# Antibody mutations against a tRNA methylthiotransferase domain

The binder, an antibody Fv, covers a charged helix and neighbouring loops on the MTTase N-terminal domain of Rhodopseudomonas palustris tRNA-2-methylthio-N(6)-dimethylallyladenosine synthase. All structures and binding outcomes here are computed, not measured.

Target: RKLHIKSFGCQMNVYDAQRMVDALAPEGFVETANADEADLVILNTCHIREKASEKVYSELGRLRVAKDEAALQGRRMNIAVAGCVAQAEGAEIIRRQPAVDVVVGPQSYHHLPQLLAEAAR

Starting binder: VH: QVQLVQSGAEVKKPGASVKVSCKASGYTFTFYLMNWVRQAPRQGLEWMGMINPNTDVTRYAQKFKDRVTMTRDTSTSTVYMELSSLRSEDTAVYYCAREDSDIEIELPLDYWGQGTLVTVSS VL: DIVMTQTPLSLSVTPGQPASISCRSSESLLYSDGDSYLYWYLHKPGQPPQLLIYLASNRFSGVPDRFSGSGSGTDFTLKISRVEAEDVGVYYCMQELKLPDTFGGGTKVEIK

Predicted structure:
Amino acid sequence: RKLHIKSFGCQMNVYDAQRMVDALAPEGFVETANADEADLVILNTCHIREKASEKVYSELGRLRVAKDEAALQGRRMNIAVAGCVAQAEGAEIIRRQPAVDVVVGPQSYHHLPQLLAEAAR
Amino acid sequence: QVQLVQSGAEVKKPGASVKVSCKASGYTFTFYLMNWVRQAPRQGLEWMGMINPNTDVTRYAQKFKDRVTMTRDTSTSTVYMELSSLRSEDTAVYYCAREDSDIEIELPLDYWGQGTLVTVSS
Amino acid sequence: DIVMTQTPLSLSVTPGQPASISCRSSESLLYSDGDSYLYWYLHKPGQPPQLLIYLASNRFSGVPDRFSGSGSGTDFTLKISRVEAEDVGVYYCMQELKLPDTFGGGTKVEIK
């Protein structure tokens, strides 16, 4: 299974991305640079600039289109939102973009396998 | 081949409203934020606000918050800026300018419309 | 709001000579990602403004390499190594760290 992480922001986002890769490696995920082939795309951001926050939702709209296209080809693609945006907005993210499967804050990255398993039900 | 084509010049009286259109072509309309910037005679550039055509969310500069409305029509790839309760100080050239909404791309106001002169005079 | 201050207000430059424009912000534009959210635009007569430099120092597509931006935090500089006739216009710095986006007052560049 393939994982693509879109990380934005400072050095902490790079560190957090590696933590999520490490947490998912036992589940058989291998990183890919190509979001189009990913079985899981994680949008990882701690940008709190006002326009950057709105760009998160624009990015999620593009990921929804990619998820729908994968489904037409018989492939399931999951979308997760991580980072400070996930912590700050929580369930509102799924309300605004129902295509999002998982929202995970920085203190819960070790729960990511369980959250993905629950979303797959 | 990106183009932002704005509606023509307008002459208005104080207290009226104006609605300027900006039609986008040559790119995917909903992938870009649309900003509005104006320039009054002999003055610099002033940001008025923005709309995200994907989400229909707007953000306005505080100065204009009570008088400006930005809308979009995704079927025609067009953004509108309406300014009400016009004063002579609102005489300016009004520009639309796009901004890539990709969170990894920081190219604000990379392409601008040709500008629309709005003249407010009694 | 972040205030952007440009100097000088105008420059009269002999063709082929360098020009330097300064921009200072009232707050640091350096964000935790290591970038300074400072941009330079050129407003040529009869044309809409055009983006020259993004994130303080990166040239936008199609911008000649005689244009360079530098600086971080609160102090920024745009340099034109050899001014050409086509470079005439008003140069603006702009910040997009915080809304509202704010512009400097502009620097008019002329050929003498």

Binder residues are marked heavy or light and numbered sequentially along each chain; unmarked residues are the target's. Each mutant is made from and compared with the baseline, the best design so far, and only improvements carry forward.

## Heavy p.Ile103Ser, light p.Tyr37Ala

Q: Is binding impaired by these mutations?

A: Probably, the prediction suggests. Heavy Ile103 rests against Phe8, Thr45, Lys55 and Val56; serine keeps only Phe8 of these, while hydrogen-bonding to the Phe8 and Gly9 backbone. Light Ala37 loses tyrosine's contact with Arg49. Either smaller side chain may bury too little surface.

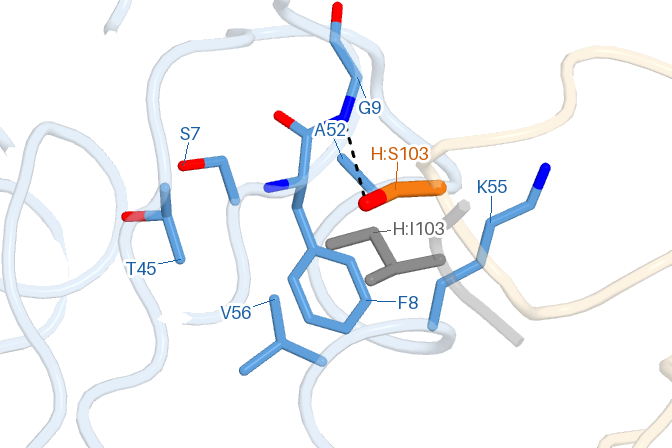
Heavy p.Ile103Ser (old side chain gray, new orange) with target Phe8, Gly9 and Val56 (blue). Only one of the repeated predictions is pictured each time, with dashes for its possible hydrogen bonds; the text counts only contacts that most of the models share.

## Heavy p.Thr55Asp, light p.Tyr31His, light p.Glu96Asp

Q: Does this mutant become less sticky toward the target?

A: No, it is predicted to be stickier, and becomes the baseline. Heavy Asp55 trades threonine's hydrogen bond to Glu54 for a salt bridge with Arg96. Light Asp96 keeps the bridge to Lys51 and adds one to Arg49. Light His31 stays against Arg49 but loses a bond to the Ile48 backbone. Better charge pairing plausibly helps, though no mutation is tested alone.

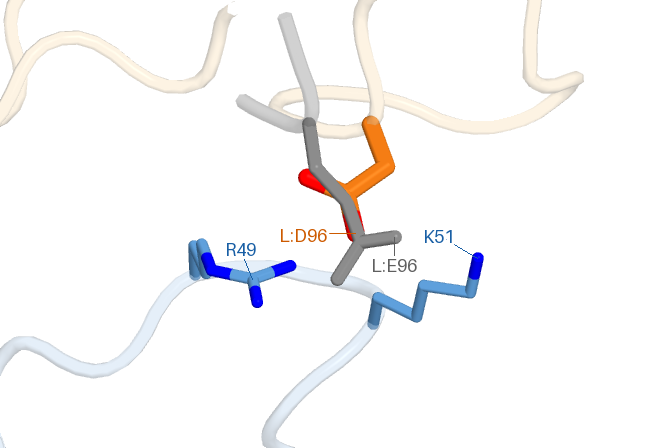
Light p.Glu96Asp with target Arg49 and Lys51.

## Heavy p.Asn35Asp, light p.Leu99Arg

Q: Is binding gained or reduced with this pair?

A: Neither; predicted binding is about unchanged. Heavy Asp35 loses only a glancing contact with Lys51. Light Arg99 gives up leucine's contacts with Glu50 and brings positive charge near Lys51, at no apparent net cost.

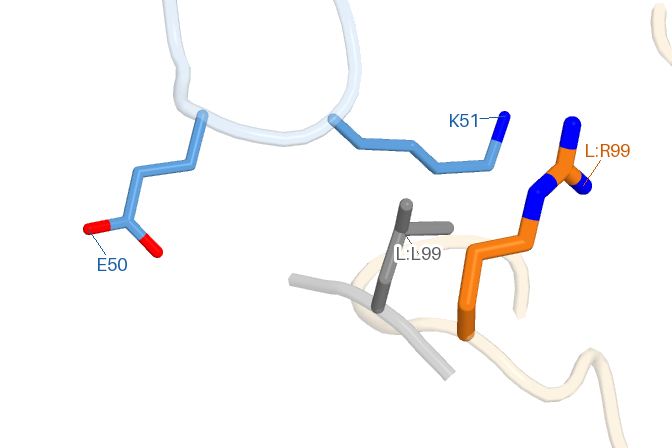
Light p.Leu99Arg with target Glu50 and Lys51.

## Heavy p.Asp55Asn, light p.Leu99Ala

Q: Is this mutant a stronger binder?

A: No, it is predicted to be far weaker. Neutral heavy Asn55 loses the Arg96 salt bridge and hydrogen-bonds to Glu54 instead. Light Ala99 merely grazes Glu50, where leucine covers Glu50 and Lys51. Lost charge and lost packing may both contribute.

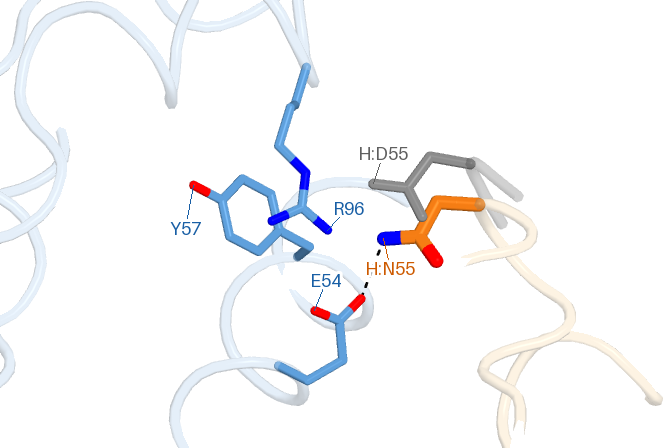
Heavy p.Asp55Asn with target Glu54 and Arg96.

## Heavy p.Asn54Tyr, heavy p.Ile105Glu

Q: Would these mutations be worth keeping?

A: No, modelled binding declines. Heavy Tyr54 exchanges a hydrogen bond to the Tyr57 backbone for packing against Tyr57 and Gln97. Heavy Glu105 loses a backbone bond to Lys55 and adds charge to an already acidic loop, possibly unsettling it.

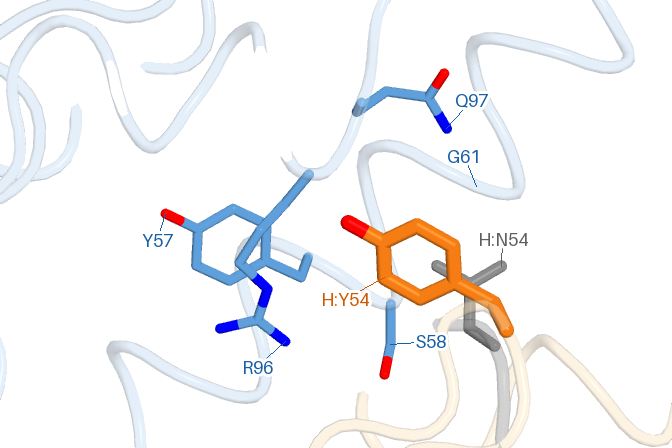
Heavy p.Asn54Tyr with target Tyr57 and Gln97.

## Heavy p.Asn35Asp, heavy p.Ile103Glu

Q: Is binding impaired by this pair?

A: No, it is preserved in the model. Heavy Asp35 now forms a salt bridge with Lys51. Heavy Glu103 leaves Phe8, Lys55 and Val56 to pair with Lys6, close to the like-charged Glu59. The new bridges may offset the lost hydrophobic contact.

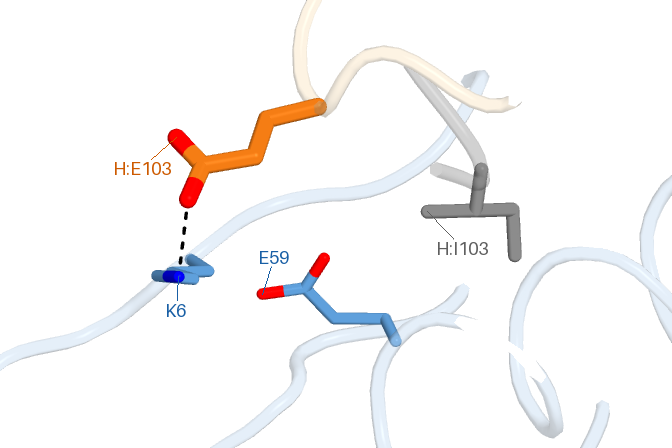
Heavy p.Ile103Glu with target Lys6 and Glu59, the old binder overlaid on the new pose.

## Heavy p.Ile105Glu, light p.His31Gln, light p.Leu99Arg

Q: With these mutations, does the binder become less sticky?

A: Yes, it is predicted to be less sticky. Light Gln31 loses most of histidine's contact with Arg49, and light Arg99 holds Glu50 but not Lys51. Heavy Glu105 keeps its backbone bond to Lys55 this time; its presence in another weaker mutant casts suspicion without proving blame.

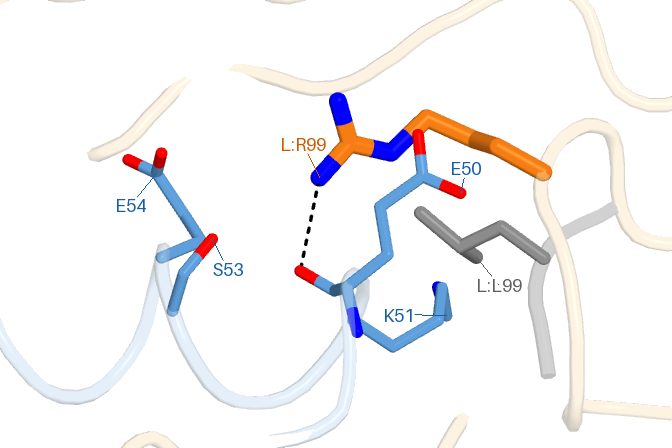
Light p.Leu99Arg with target Glu50 and Lys51.

## Heavy p.Ile103Leu, heavy p.Pro108Gly

Q: Is binding gained or reduced here?

A: Gained, by prediction, and both mutations join the baseline. Heavy Leu103 keeps Phe8 and Lys55 and meets Ala52 in place of Val56. Heavy position 108 makes no lasting target contact before or after. Leucine may fit better, or glycine may let the loop settle differently.

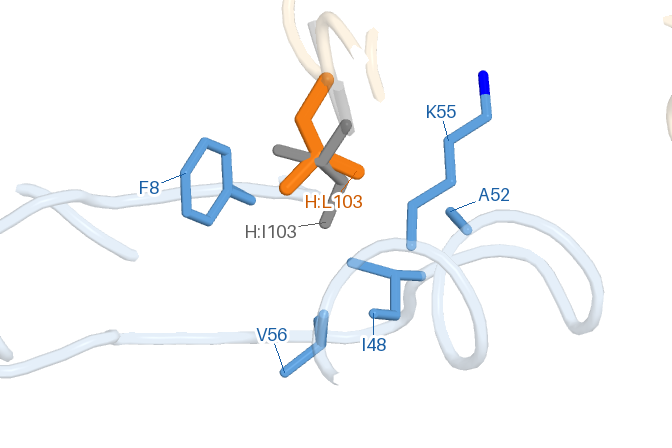
Heavy p.Ile103Leu with target Phe8, Ala52, Lys55 and Val56.

## Light p.His31Tyr, light p.Leu99Glu

Q: Is this mutant a stronger binder?

A: No, it is expected to bind about as well. Light Tyr31 hydrogen-bonds to the backbone of Ile48 and Arg49 instead of His47. Light Glu99 leaves Lys51 and gains a backbone bond to Glu50, whose charge repels its own. Gains and losses may cancel.

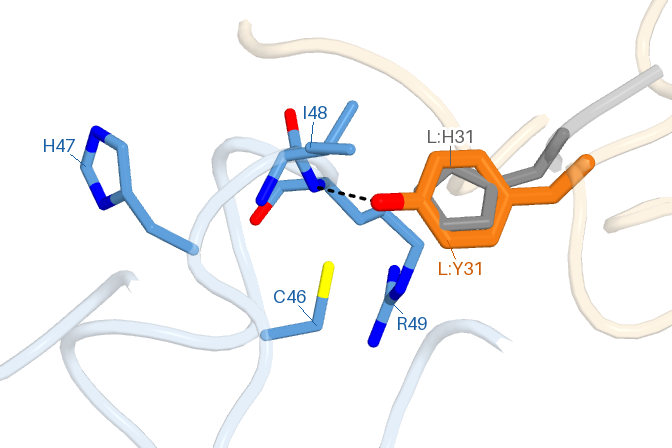
Light p.His31Tyr with target His47, Ile48 and Arg49.

## Heavy p.Phe31Tyr, heavy p.Glu106Asp

Q: If adopted, would this pair be worth keeping?

A: No, computed binding declines. Heavy Tyr31 still meets Arg62 and Val65, and heavy Asp106 still bridges Arg49 and Lys55, so these contacts do not explain it. Elsewhere, heavy Arg59 loses salt bridges to Glu50 and Glu54, which may matter.

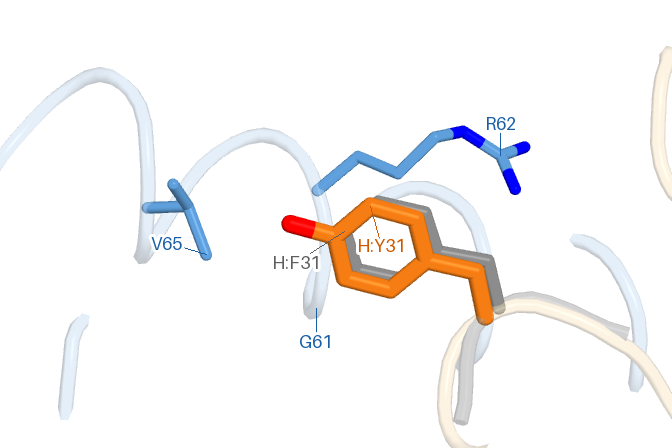
Heavy p.Phe31Tyr with target Arg62 and Val65.

## Light p.His31Ser, light p.Ser32Ile

Q: Is binding impaired by these mutations?

A: No, predicted binding is preserved. Light Ser31 loses the bond to the His47 backbone and only brushes Arg49. Light Ile32 firms up a faint contact with Cys10, perhaps compensating.

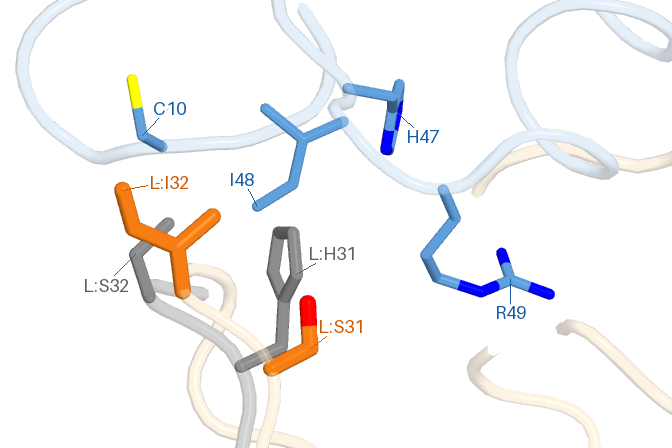
Light p.His31Ser and p.Ser32Ile with target Cys10, His47 and Arg49.

## Heavy p.Tyr32Glu, heavy p.Asp56Gly

Q: Does this mutant become less sticky toward the target?

A: No, it is modelled as stickier, and becomes the baseline. Neither original residue holds the target; heavy Glu32 just grazes Arg62, and heavy Gly56 makes no lasting contact. Heavy Leu33 and heavy Ser101 now lean against Lys55, so the benefit may be indirect.

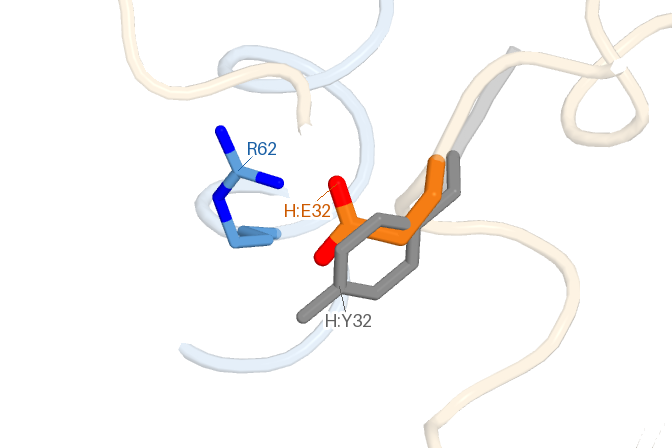
Heavy p.Tyr32Glu with target Arg62.

## Heavy p.Leu103Trp, light p.Tyr37Trp

Q: Is binding gained or reduced with these tryptophans?

A: Reduced, in the prediction. Heavy Trp103 reaches Lys6, Ser7, Leu43 and Glu59 but leaves Ala52 and Lys55. Light Trp37 still touches Arg49, without tyrosine's hydrogen bond. Heavy Asn52 also loses its bonds to Glu54, suggesting that the added bulk shifts the interface.

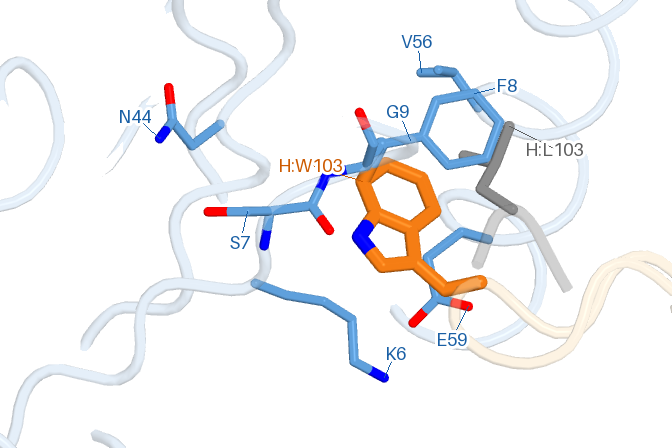
Heavy p.Leu103Trp with target Lys6, Ser7, Phe8 and Glu59.

## Heavy p.Asn52Tyr, light p.Leu99Glu

Q: Does this pair make a stronger binder?

A: No, it is predicted to be weaker. Heavy Tyr52 gives up asparagine's hydrogen bonds to Glu54 and Ser58, lying against Tyr57 and Ser58 and bonding to the Tyr57 backbone. Light Glu99 leaves Glu50 and scarcely reaches Lys51. Since an earlier mutant tolerates light Glu99, the tyrosine seems the likelier cause.

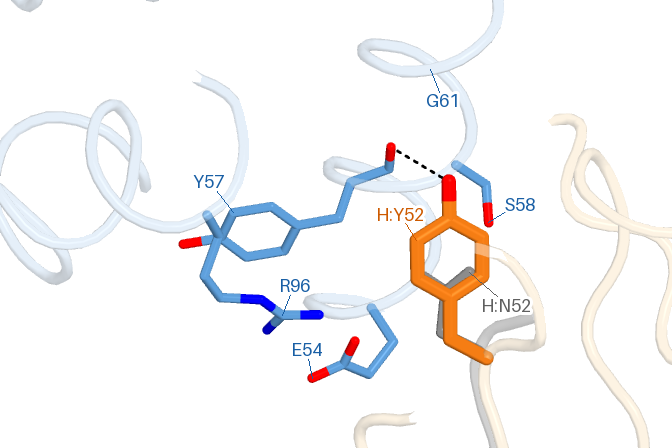
Heavy p.Asn52Tyr with target Glu54, Tyr57 and Ser58.

## Heavy p.Phe31Tyr, heavy p.Asp55Tyr, light p.Leu99Lys

Q: Would these mutations be worth keeping?

A: No, predicted binding declines. Heavy Tyr55 gains hydrogen bonds to Gln97 and the Tyr57 and Gly61 backbone, but touches Arg96 without a salt bridge. Heavy Tyr31 loses Val65, and light Lys99 loses Glu50. The result again fits a preference for an acid facing Arg96, without isolating it.

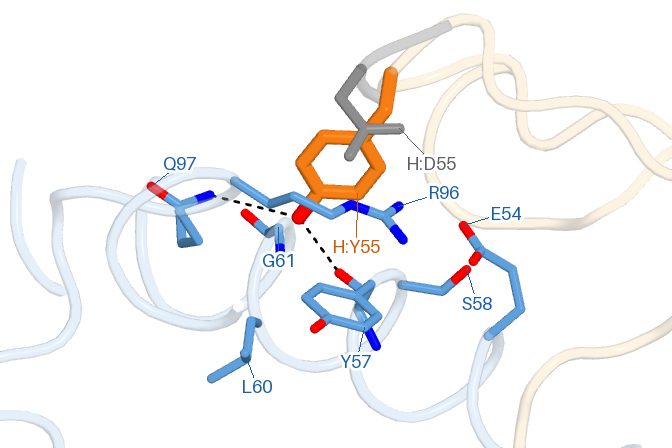
Heavy p.Asp55Tyr with target Tyr57, Arg96 and Gln97.

## The resulting design

The best design is predicted to bind far better than the start. It carries heavy p.Tyr32Glu, p.Thr55Asp, p.Asp56Gly, p.Ile103Leu and p.Pro108Gly, with light p.Tyr31His and p.Glu96Asp.

Final binder: VH: QVQLVQSGAEVKKPGASVKVSCKASGYTFTFELMNWVRQAPRQGLEWMGMINPNDGVTRYAQKFKDRVTMTRDTSTSTVYMELSSLRSEDTAVYYCAREDSDLEIELGLDYWGQGTLVTVSS VL: DIVMTQTPLSLSVTPGQPASISCRSSESLLHSDGDSYLYWYLHKPGQPPQLLIYLASNRFSGVPDRFSGSGSGTDFTLKISRVEAEDVGVYYCMQDLKLPDTFGGGTKVEIK

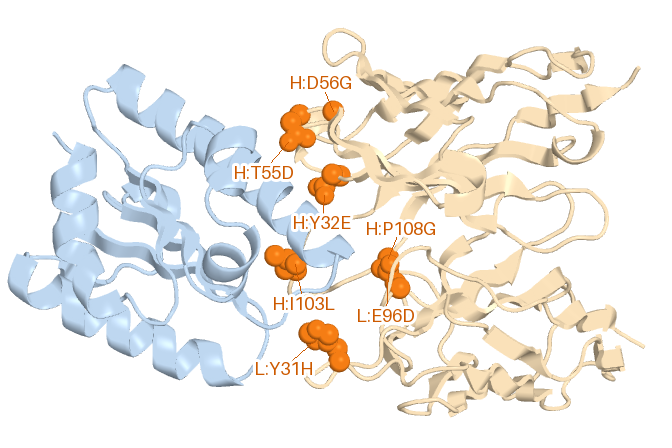
The final complex, target pale blue and binder pale orange, with side chains that differ from the start as orange spheres.

## What this target wants

The predictions favor acids facing the target's basic residues: heavy Glu99, heavy Glu106, light Asp96 and light Asp101 around Arg49, Lys51 and Lys55, and heavy Asp55 at Arg96. Heavy Arg59 supplies the opposite charge for Glu50 and Glu54.

They also favor a medium-sized hydrophobic residue, heavy Leu103, beside Phe8; a compact polar one, heavy Asn52, at Glu54 and Ser58; and a hydrogen-bonding aromatic, light Tyr37, at Arg49. Light positions 31 and 99 accept some variety, though no mutant replacing light Leu99 improves.

Because the mutations come in groups, individual preferences remain inferences. The predictions argue against neutralizing heavy Asp55, adding an acid at heavy 105, or placing bulky aromatics at heavy 52 and 103, even when they offer new contacts.